# Nanobody substitutions against a Haploplasma dioxygenase

The target is 3-hydroxyanthranilic acid dioxygenase from Haploplasma, possibly a single domain of it.

Target sequence: MKLIETYEYNNEGYLKLFSYKEWRIAMLNYIDELDINNINHVEAHQETDEVFVLLEGKCQMILYCSERSEFEIVNLEKNKIYNIPSGVYHNHTLSNDAKVLIVEQENTDSLNSIRKYFTTEEKQKLYEIWRIKNEV

Starting nanobody, numbered sequentially along the chain: EVQLVESGGGLVQPGGSLRLSCAASDYLSNIGTIGWYRQAPGKGREFVAAINNKGRTRYADSVKGRFTISRDNSKNTVYLQMNSLRAEDTAVYYCAADGPDTPHQPYWGQGTQVTVSS

A model of the two together, with the target as the first chain:
Amino acid sequence: MKLIETYEYNNEGYLKLFSYKEWRIAMLNYIDELDINNINHVEAHQETDEVFVLLEGKCQMILYCSERSEFEIVNLEKNKIYNIPSGVYHNHTLSNDAKVLIVEQENTDSLNSIRKYFTTEEKQKLYEIWRIKNEV
Amino acid sequence: EVQLVESGGGLVQPGGSLRLSCAASDYLSNIGTIGWYRQAPGKGREFVAAINNKGRTRYADSVKGRFTISRDNSKNTVYLQMNSLRAEDTAVYYCAADGPDTPHQPYWGQGTQVTVSS
């Protein structure tokens, strides 16, 4: 019997590492789909908050307010814990070296999440806000 | 990597029926949730229906009562039975699958065209 379990993930994208009761712990690393030019949707989880902790590299959280049809970008900082409340539309874009810890409910999937795919106009709006955020 | 192949699209008159199939390259028990999305020209891709590995389903309000999603694990296939078709159902229909350990990174099929026209 192991007294401590160790988890590590160094490949691309999202991987669930383990779950306990209702909780799921995952690692999120860079994958081409998370390059800003490839972000084509935001997602809102109906049954969980989602916690993000930046471990390495850079992560920009993309938030979408459906009432105003507006995007917001937040640069994550190390040593801070970020919680996305249930029902809030979000995505993220990562630097190539990013490693992000994620905590959310184990049963979270496309059945209990709403994905909003962008029109061409929305994609252009997001890119313009991202460009301004990264030029300053 | 999971590969998904849609089939069963075509031209149909209003009020008609079609059954779409989504065949998976891996066992459905290894895949979490499989769903259908659709995209009409000039519009964003929209959710249609989904079914998870326990048989729980969800439908978009616009298709409830007309469409039925089902899965056949022995054939590694998910079906979308579309009845009472309307012109607004015209779109390219895509299936998408969540991986069991990668639920935020869906695999997409290439799509199948459904056209509802007299």
């Amino acid at each position: 019997m192991k007294l401590i379990e160790t988890y590590e993930y160094n490949n691309e994208g999202y991987l669930k590492l383990f779950s306990y009761k209702e909780w799921r712990i995952a690692m999120l690393n860079y994958i081409d789909e998370l390059d800003i030019n490839n972000i084509n949707h935001v997602e809102a989880h109906q049954e969980t908050d989602e916690v993000f902790v930046l471990l390495e590299g850079k992560c920009q959280m993309i938030l979408y307010c459906s009432e105003r049809s507006e995007f917001e970008i937040v640069n994550l900082e190390k040593n801070k814990i970020y919680n996305i409340p249930s029902g809030v539309y979000h995505n993220h874009t990562l630097s190539n070296d990013a490693k992000v810890l994620i905590v959310e409910q184990e049963n979270t999937d496309s059945l209990n999440s709403i994905r909003k795919y962008f029109t061409t106009e929305e994609k252009q709006k997001l890119y313009e806000i991202w460009r301004i955020k990264n030029e300053v | 990597e999971v590969q998904l192949v849609e089939s069963g699209g075509g031209l149909v008159q209003p009020g008609g029926s079609l059954r779409l199939s989504c065949a998976a390259s891996d066992y459905l028990s290894n895949i979490g949730t499989i769903g259908w999305y659709r995209q009409a020209p000039g519009k964003g891709r929209e959710f249609v229906a989904a079914i998870n590995n326990k048989g729980r389903t969800r439908y978009a309000d616009s298709v409830k009562g007309r469409f039925t999603i089902s899965r056949d694990n022995s054939k590694n296939t998910v079906y979308l039975q579309m009845n009472s078709l309307r012109a607004e159902d015209t779109a390219v229909y895509y299936c998408a699958a969540d991986g069991p350990d990668t639920p935020h990174q869906p695999y997409w099929g290439q799509g199948t065209q459904v056209t509802v026209s007299s």

All structures and effects on binding described here come from computational prediction, not from laboratory measurement.

## 1. D101I, T102F and H104Y

What happens when the binder's CDR3 takes D101I, T102F and H104Y together? Predicted binding is reduced, and the starting design remains the parent.

In the parent, H104 rests against the target's Y14 and E104 and hydrogen-bonds to its R24, E43 and E104. D101 pairs backbones with target K16, while T102 only grazes Y14. The mutant cannot be placed reliably on the target. Tyrosine may be too large for histidine's polar niche, but the substitutions cannot be judged separately.

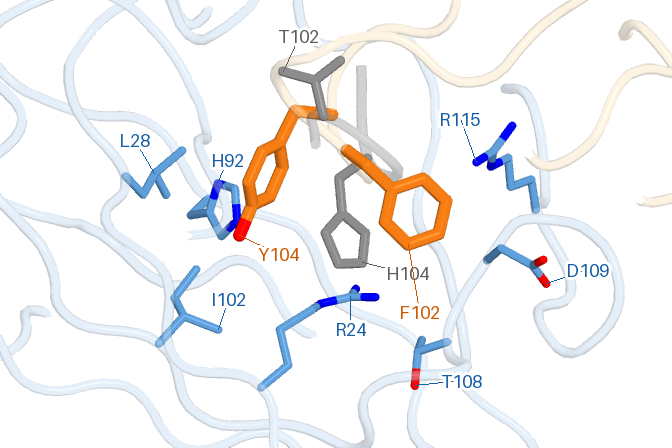
H104Y and T102F are overlaid on the parent's pose near target R24, D109 and R115, with old side chains gray, new ones orange and target residues blue. In every panel, a dashed line is a polar contact in that particular model; only those that persist from model to model count as bonds in the text.

## 2. N52D, D98R and P103A

How does the binder fare with N52D in CDR2 plus D98R and P103A in CDR3? The combination is predicted to destabilize the complex severely.

The parent's D98 forms a salt bridge with target R115 and hydrogen-bonds to S110, despite lying near the like-charged D109. N52 touches target L111, and P103 touches Y14. No dependable pose emerges for the mutant. Arginine at 98 could repel R115, and aspartate at 52 could repel D109, though neither effect is isolated.

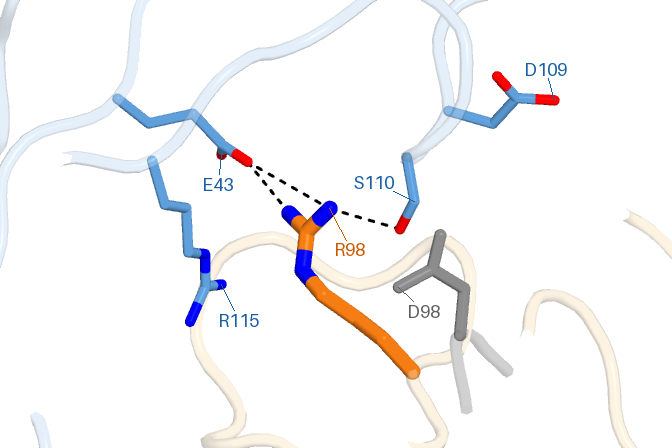
D98R is shown with target E43, D109, S110 and R115.

## 3. R58Q

What does R58Q, alone in CDR2, do? It is predicted to diminish binding sharply.

Binder R58 lies against target L111 and hydrogen-bonds to the backbone of S110, L111 and S113. With glutamine, the binder's position becomes uncertain. Arginine's long reach and branched tip suit a run of backbone carbonyls, which the shorter, neutral glutamine probably cannot span.

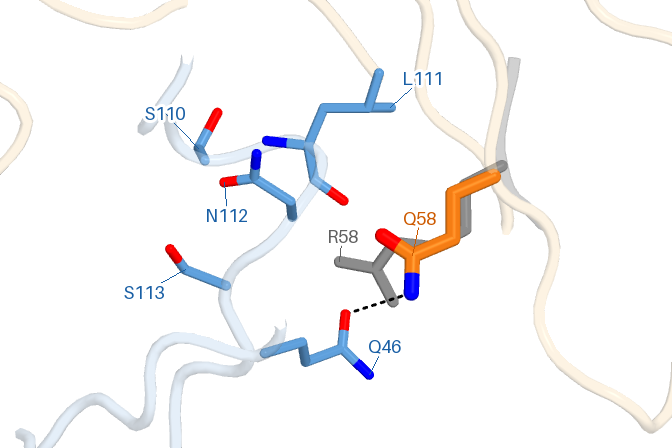
R58Q is shown beside target S110, L111, N112 and S113.

## 4. D98E

What follows from lengthening an acidic CDR3 side chain with D98E? Predicted binding is essentially unchanged, and the parent is kept.

E98 retains the salt bridge to target R115. It gives up the hydrogen bonds to S110 but also escapes the close approach to D109. Elsewhere, binder D101 gains a salt bridge with target K16, T33 and R56 lose their packing against L111, and R56 loses its salt bridge with E47. Gains and losses appear to cancel.

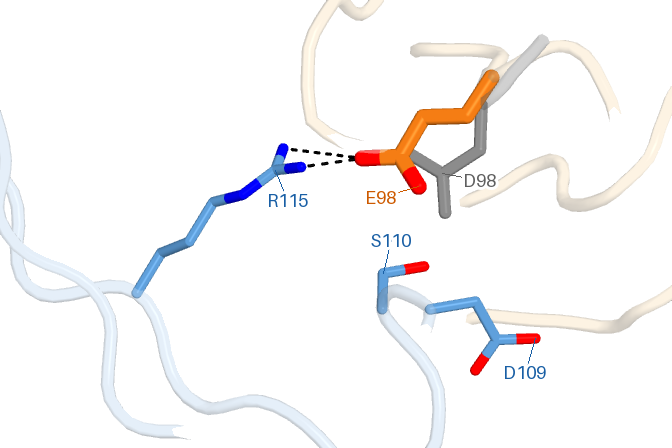
D98E is shown among target D109, S110 and R115.

## 5. N52R, R58L and P106V

What is the effect of N52R and R58L in CDR2 with P106V in CDR3? This mutant is far inferior by the computed score.

In the parent, N52 and R58 both touch target L111, and P106 leans on R115. The mutant has no trustworthy pose. Leucine's side chain cannot make the hydrogen bonds that R58 offers the target backbone, so R58L is the leading suspect, in line with R58Q.

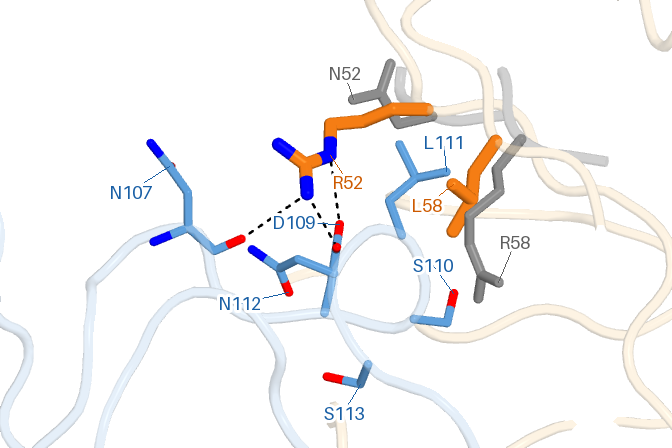
R58L and N52R are shown along the target stretch from N107 to S113.

## 6. N52R

And what does N52R do by itself? It is predicted to be harmless but no real help, so it is not carried forward.

R52 keeps asparagine's contact with target L111, adding a salt bridge to D109 and a hydrogen bond to the N107 backbone. Binder P103 also comes to rest against D109. These contacts do not explain the flat result, although exposed salt bridges often barely repay the cost of displacing water.

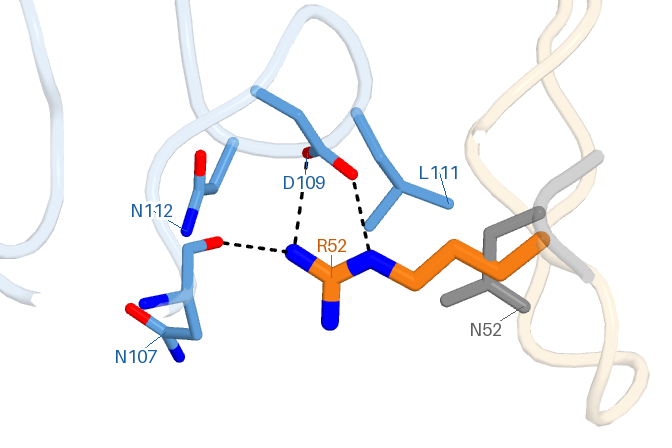
N52R is shown facing target N107, D109, L111 and N112.

## 7. T33I, N52D and R58K

How does T33I in CDR1 combine with N52D and R58K in CDR2? The set is predicted to be harmful.

The parent's T33 hydrogen-bonds to target D109 and, like N52 and R58, touches L111. The mutant's placement is unresolved. Lysine preserves the charge at 58 but lacks arginine's broad hydrogen-bonding tip, and D52 would bring an acid toward D109. Either could contribute, as could isoleucine's bulk.

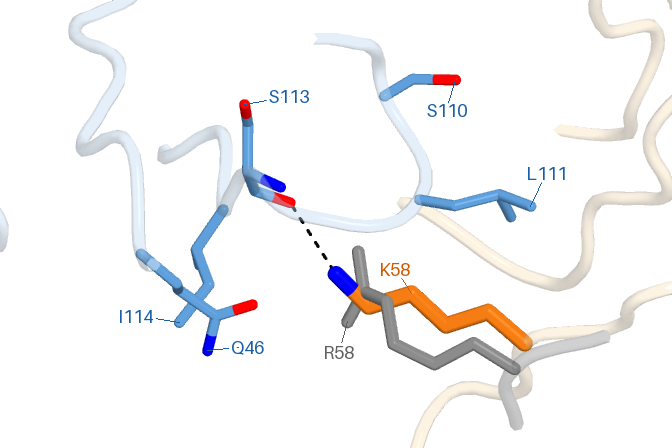
R58K is shown near target Q46, S110, L111 and S113.

## 8. D98L

What if CDR3 receives the hydrophobic substitution D98L? Predicted binding is greatly reduced.

Leucine resembles aspartate in shape, but its side chain can neither pair with target R115 nor hydrogen-bond to S110, and no reliable complex is modelled. Since glutamate is tolerated, the missing acidic group is the likely cause.

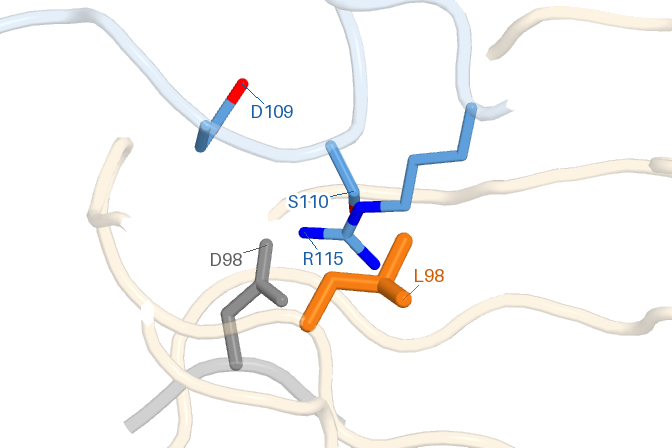
D98L is overlaid on the parent's pose beside target D109, S110 and R115.

## 9. P103A

What comes of P103A alone in CDR3? It is predicted to destabilize the complex.

The binder's proline sits against the ring of target Y14, and the alanine mutant finds no convincing pose. Alanine offers less surface and frees a backbone that proline restrains, so both packing and loop shape may suffer.

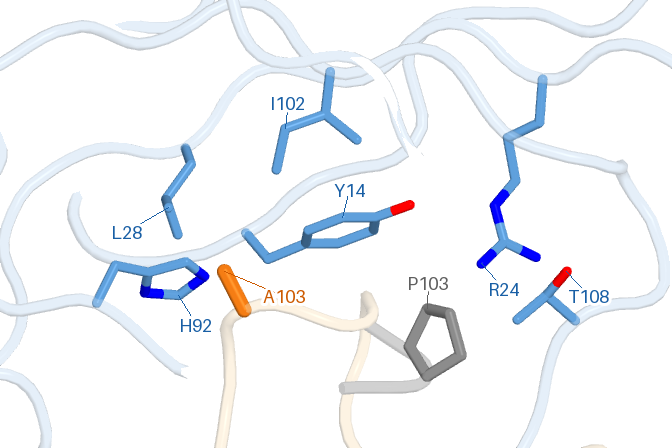
P103A is overlaid on the parent's pose near target Y14, R24 and T108.

## 10. P103W

How does a much larger residue do at the same position, in P103W? This mutant is inferior to the parent by the computed score.

Tryptophan could in principle stack on target Y14, yet the binder's placement is again doubtful. With both a smaller and a larger residue disfavored, proline's particular shape or rigidity probably matters more than surface area.

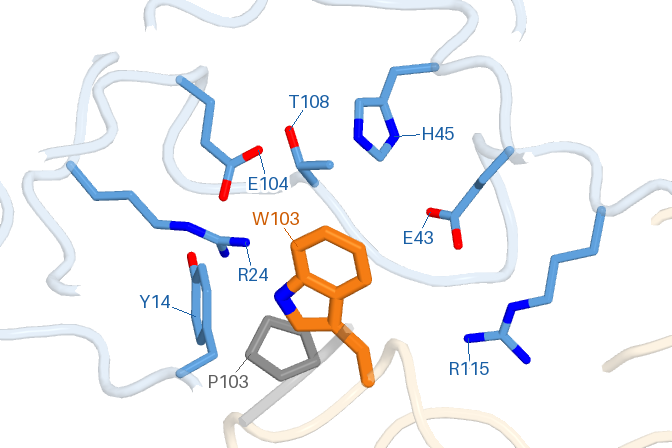
P103W is shown among target Y14, R24, E43 and R115.

## 11. R56M, D101P and Q105A

What results from R56M in CDR2 with D101P and Q105A in CDR3? Together they are predicted to diminish binding heavily.

The parent's R56 pairs with target E47 and touches L111. D101 hydrogen-bonds backbone to backbone with K16, and Q105 lies over G13 and Y14, bonding to the Y14 backbone. The mutant yields no credible arrangement. Proline lacks an amide hydrogen and may upset the backbone pairing, while alanine cannot reach as glutamine does, but the blame cannot be divided.

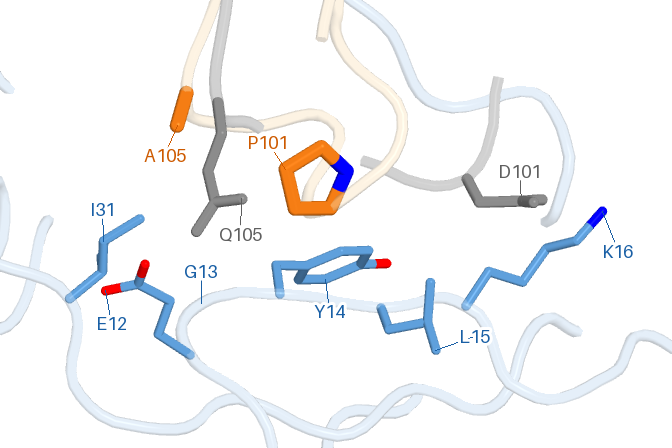
D101P and Q105A are overlaid on the parent's pose near target G13, Y14, L15 and K16.

## 12. I51K, P103D and H104N

How does the binder respond to I51K in CDR2 with P103D and H104N in CDR3? Predicted binding is reduced.

I51 only brushes target L111, whereas P103 and H104 both rest on Y14. The mutant's pose is too uncertain to read. Losing the proline may be explanation enough, and asparagine may also fall short of histidine's partners, target R24, E43 and E104.

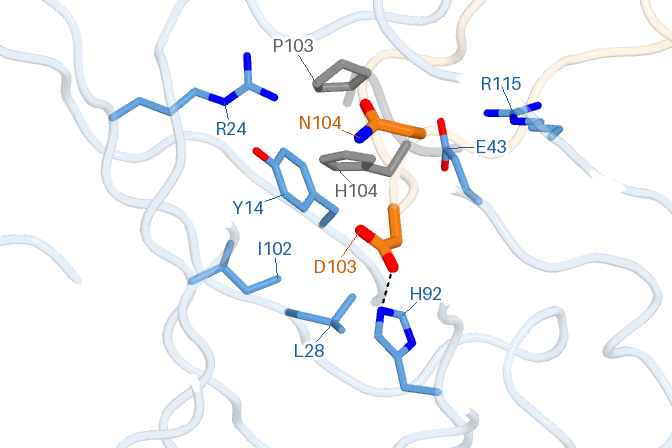
H104N and P103D are shown with target Y14, R24, E43 and R115.

## 13. D98S

What does the small, polar substitution D98S do in CDR3? It is predicted to be very harmful.

Serine can form hydrogen bonds, but it is shorter than aspartate and has no charge to offer target R115. The binder is left without a well-defined pose. Alongside D98E and D98L, this suggests that the position needs a carboxylate and that polarity alone is insufficient.

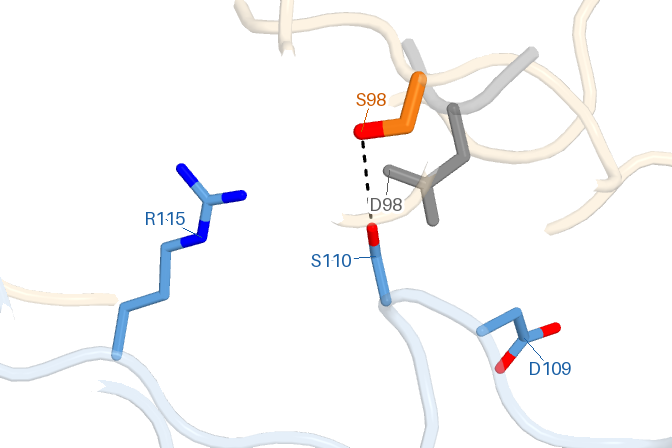
D98S is shown next to target D109, S110 and R115.

## 14. P103M, Q105S and P106E

What happens when CDR3 takes P103M, Q105S and P106E? They are predicted to destabilize the complex.

In the parent, P103 and Q105 meet target Y14, and P106 meets R115. Glutamate might pair with that arginine, but no reliable pose supports the idea. The result fits the other replacements of P103 and says little about the accompanying substitutions.

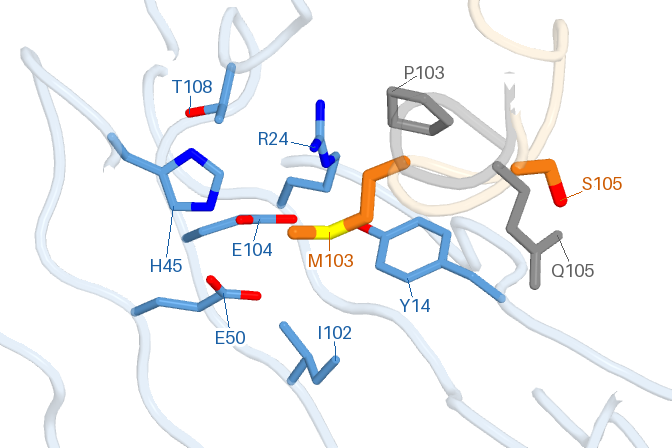
P103M and Q105S are overlaid on the parent's pose near target Y14, R24 and E104.

## 15. N52R, T57I and P106L

How do N52R and T57I in CDR2 fare with P106L in CDR3? Predicted binding is improved, and this mutant becomes the parent.

R52 again reaches target D109 and the N107 backbone while touching L111. I57, like threonine, hardly meets L111, and L106 takes over proline's place against R115. Binder D98 now presses against D109 and S110, and P103 against D109, while framework Y37 loses contact with target Y117.

Because N52R alone is neutral, the gain presumably needs at least one of its companions. Leucine may fit the hydrocarbon stem of R115 better, but that is not tested separately.

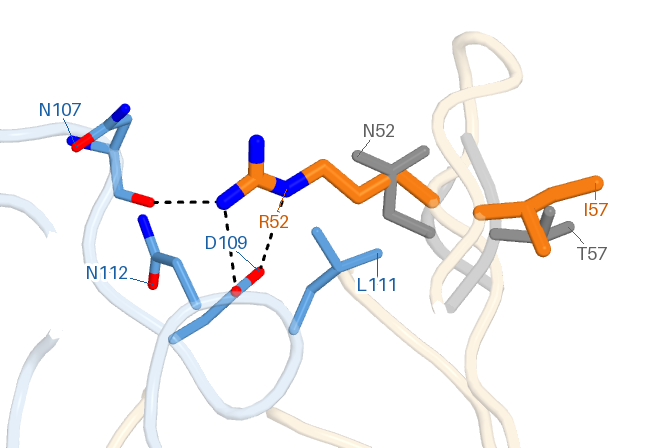
N52R and T57I are shown with target N107, D109, L111 and N112.

## 16. I57G, R58K and D98M

What do I57G and R58K in CDR2, with D98M in CDR3, do to this parent? They are predicted to diminish binding drastically, so the parent stays.

I57 makes little contact, but R58 holds the target backbone at S110, L111 and S113, and D98 hydrogen-bonds to S110. The mutant cannot be positioned with confidence. Altering two sensitive positions probably accounts for this, and glycine may also loosen CDR2.

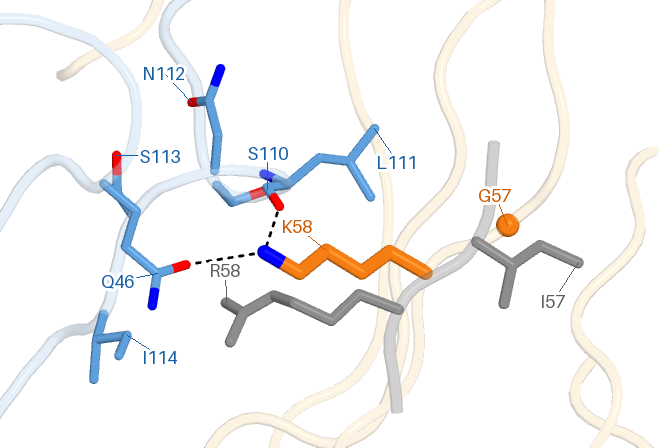
R58K and I57G are shown beside target Q46 and the stretch from S110 to I114.

## 17. T33V, G99L and T102M

What is the effect of T33V in CDR1 with G99L and T102M in CDR3? They are predicted to boost binding, and all are carried into a new parent.

V33 trades threonine's hydrogen bond to target D109 for packing against it, and still touches L111. M102 settles against target L15, which threonine only skims. L99, like glycine, has no lasting target contact. Binder D98 eases away from D109 and no longer presses on S110. Added hydrophobic contact and less charge repulsion are plausible reasons, though no single substitution can take the credit.

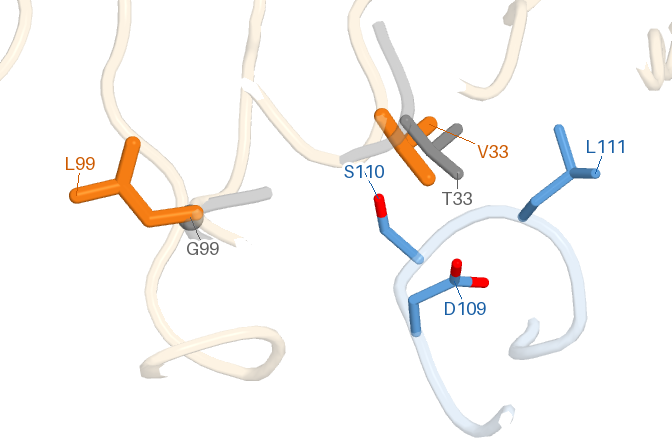
T33V and G99L are shown near target D109, S110 and L111.

## 18. R56S

What does shortening a CDR2 side chain with R56S do? It is predicted to be helpful, and the substitution is kept.

Binder R56 forms a salt bridge with target E47 and lies against L111, whereas serine loses the bridge and scarcely reaches L111. The contacts do not explain the gain. Perhaps the bridge is worth less than the cost of immobilizing a long, flexible side chain.

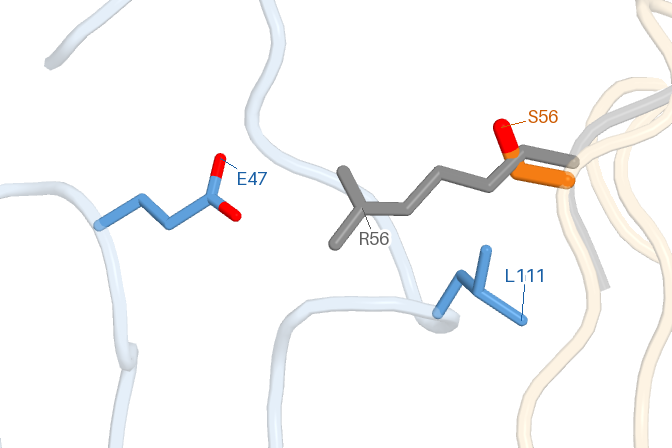
R56S is shown with target E47 and L111.

## What the target wants from a binder

The best design is mutant 18, which carries T33V, N52R, R56S, T57I, G99L, T102M and P106L. Its predicted binding is much improved over the start, and its interface is modelled with confidence.

Final sequence: EVQLVESGGGLVQPGGSLRLSCAASDYLSNIGVIGWYRQAPGKGREFVAAIRNKGSIRYADSVKGRFTISRDNSKNTVYLQMNSLRAEDTAVYYCAADLPDMPHQLYWGQGTQVTVSS

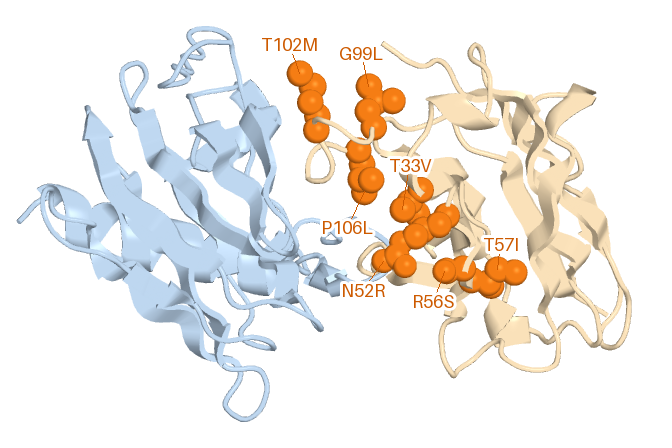
The whole final complex is shown with the target pale blue, the binder pale orange and the side chains that differ from the start as orange spheres.

Around the target loop containing D109, S110 and L111, the predictions favor arginine at binder position 58 to bond with the backbone, and an acid at 98. D98 ends up bonded to S110 without its original salt bridge to R115, so that bridge may not be the acid's only value. V33 and R52 meet D109 and L111, though the evidence for their benefit comes only from combinations. At 56, a small serine is preferred to arginine.

Along the target strand bearing Y14, L15 and K16, the predictions favor proline at binder position 103, and the best design also has hydrophobic M102 against L15 and D101 pairing backbones with K16. H104 touches Y14 and hydrogen-bonds to target E104 and, through a backbone bond, to R115. It seems worth keeping, although it is never changed alone. Binder L106 rests on R115, and framework Y37, R45 and W108 meet target Y117.

The predictions argue against removing the acid at 98, replacing R58 or P103, and assuming that an extra salt bridge must help.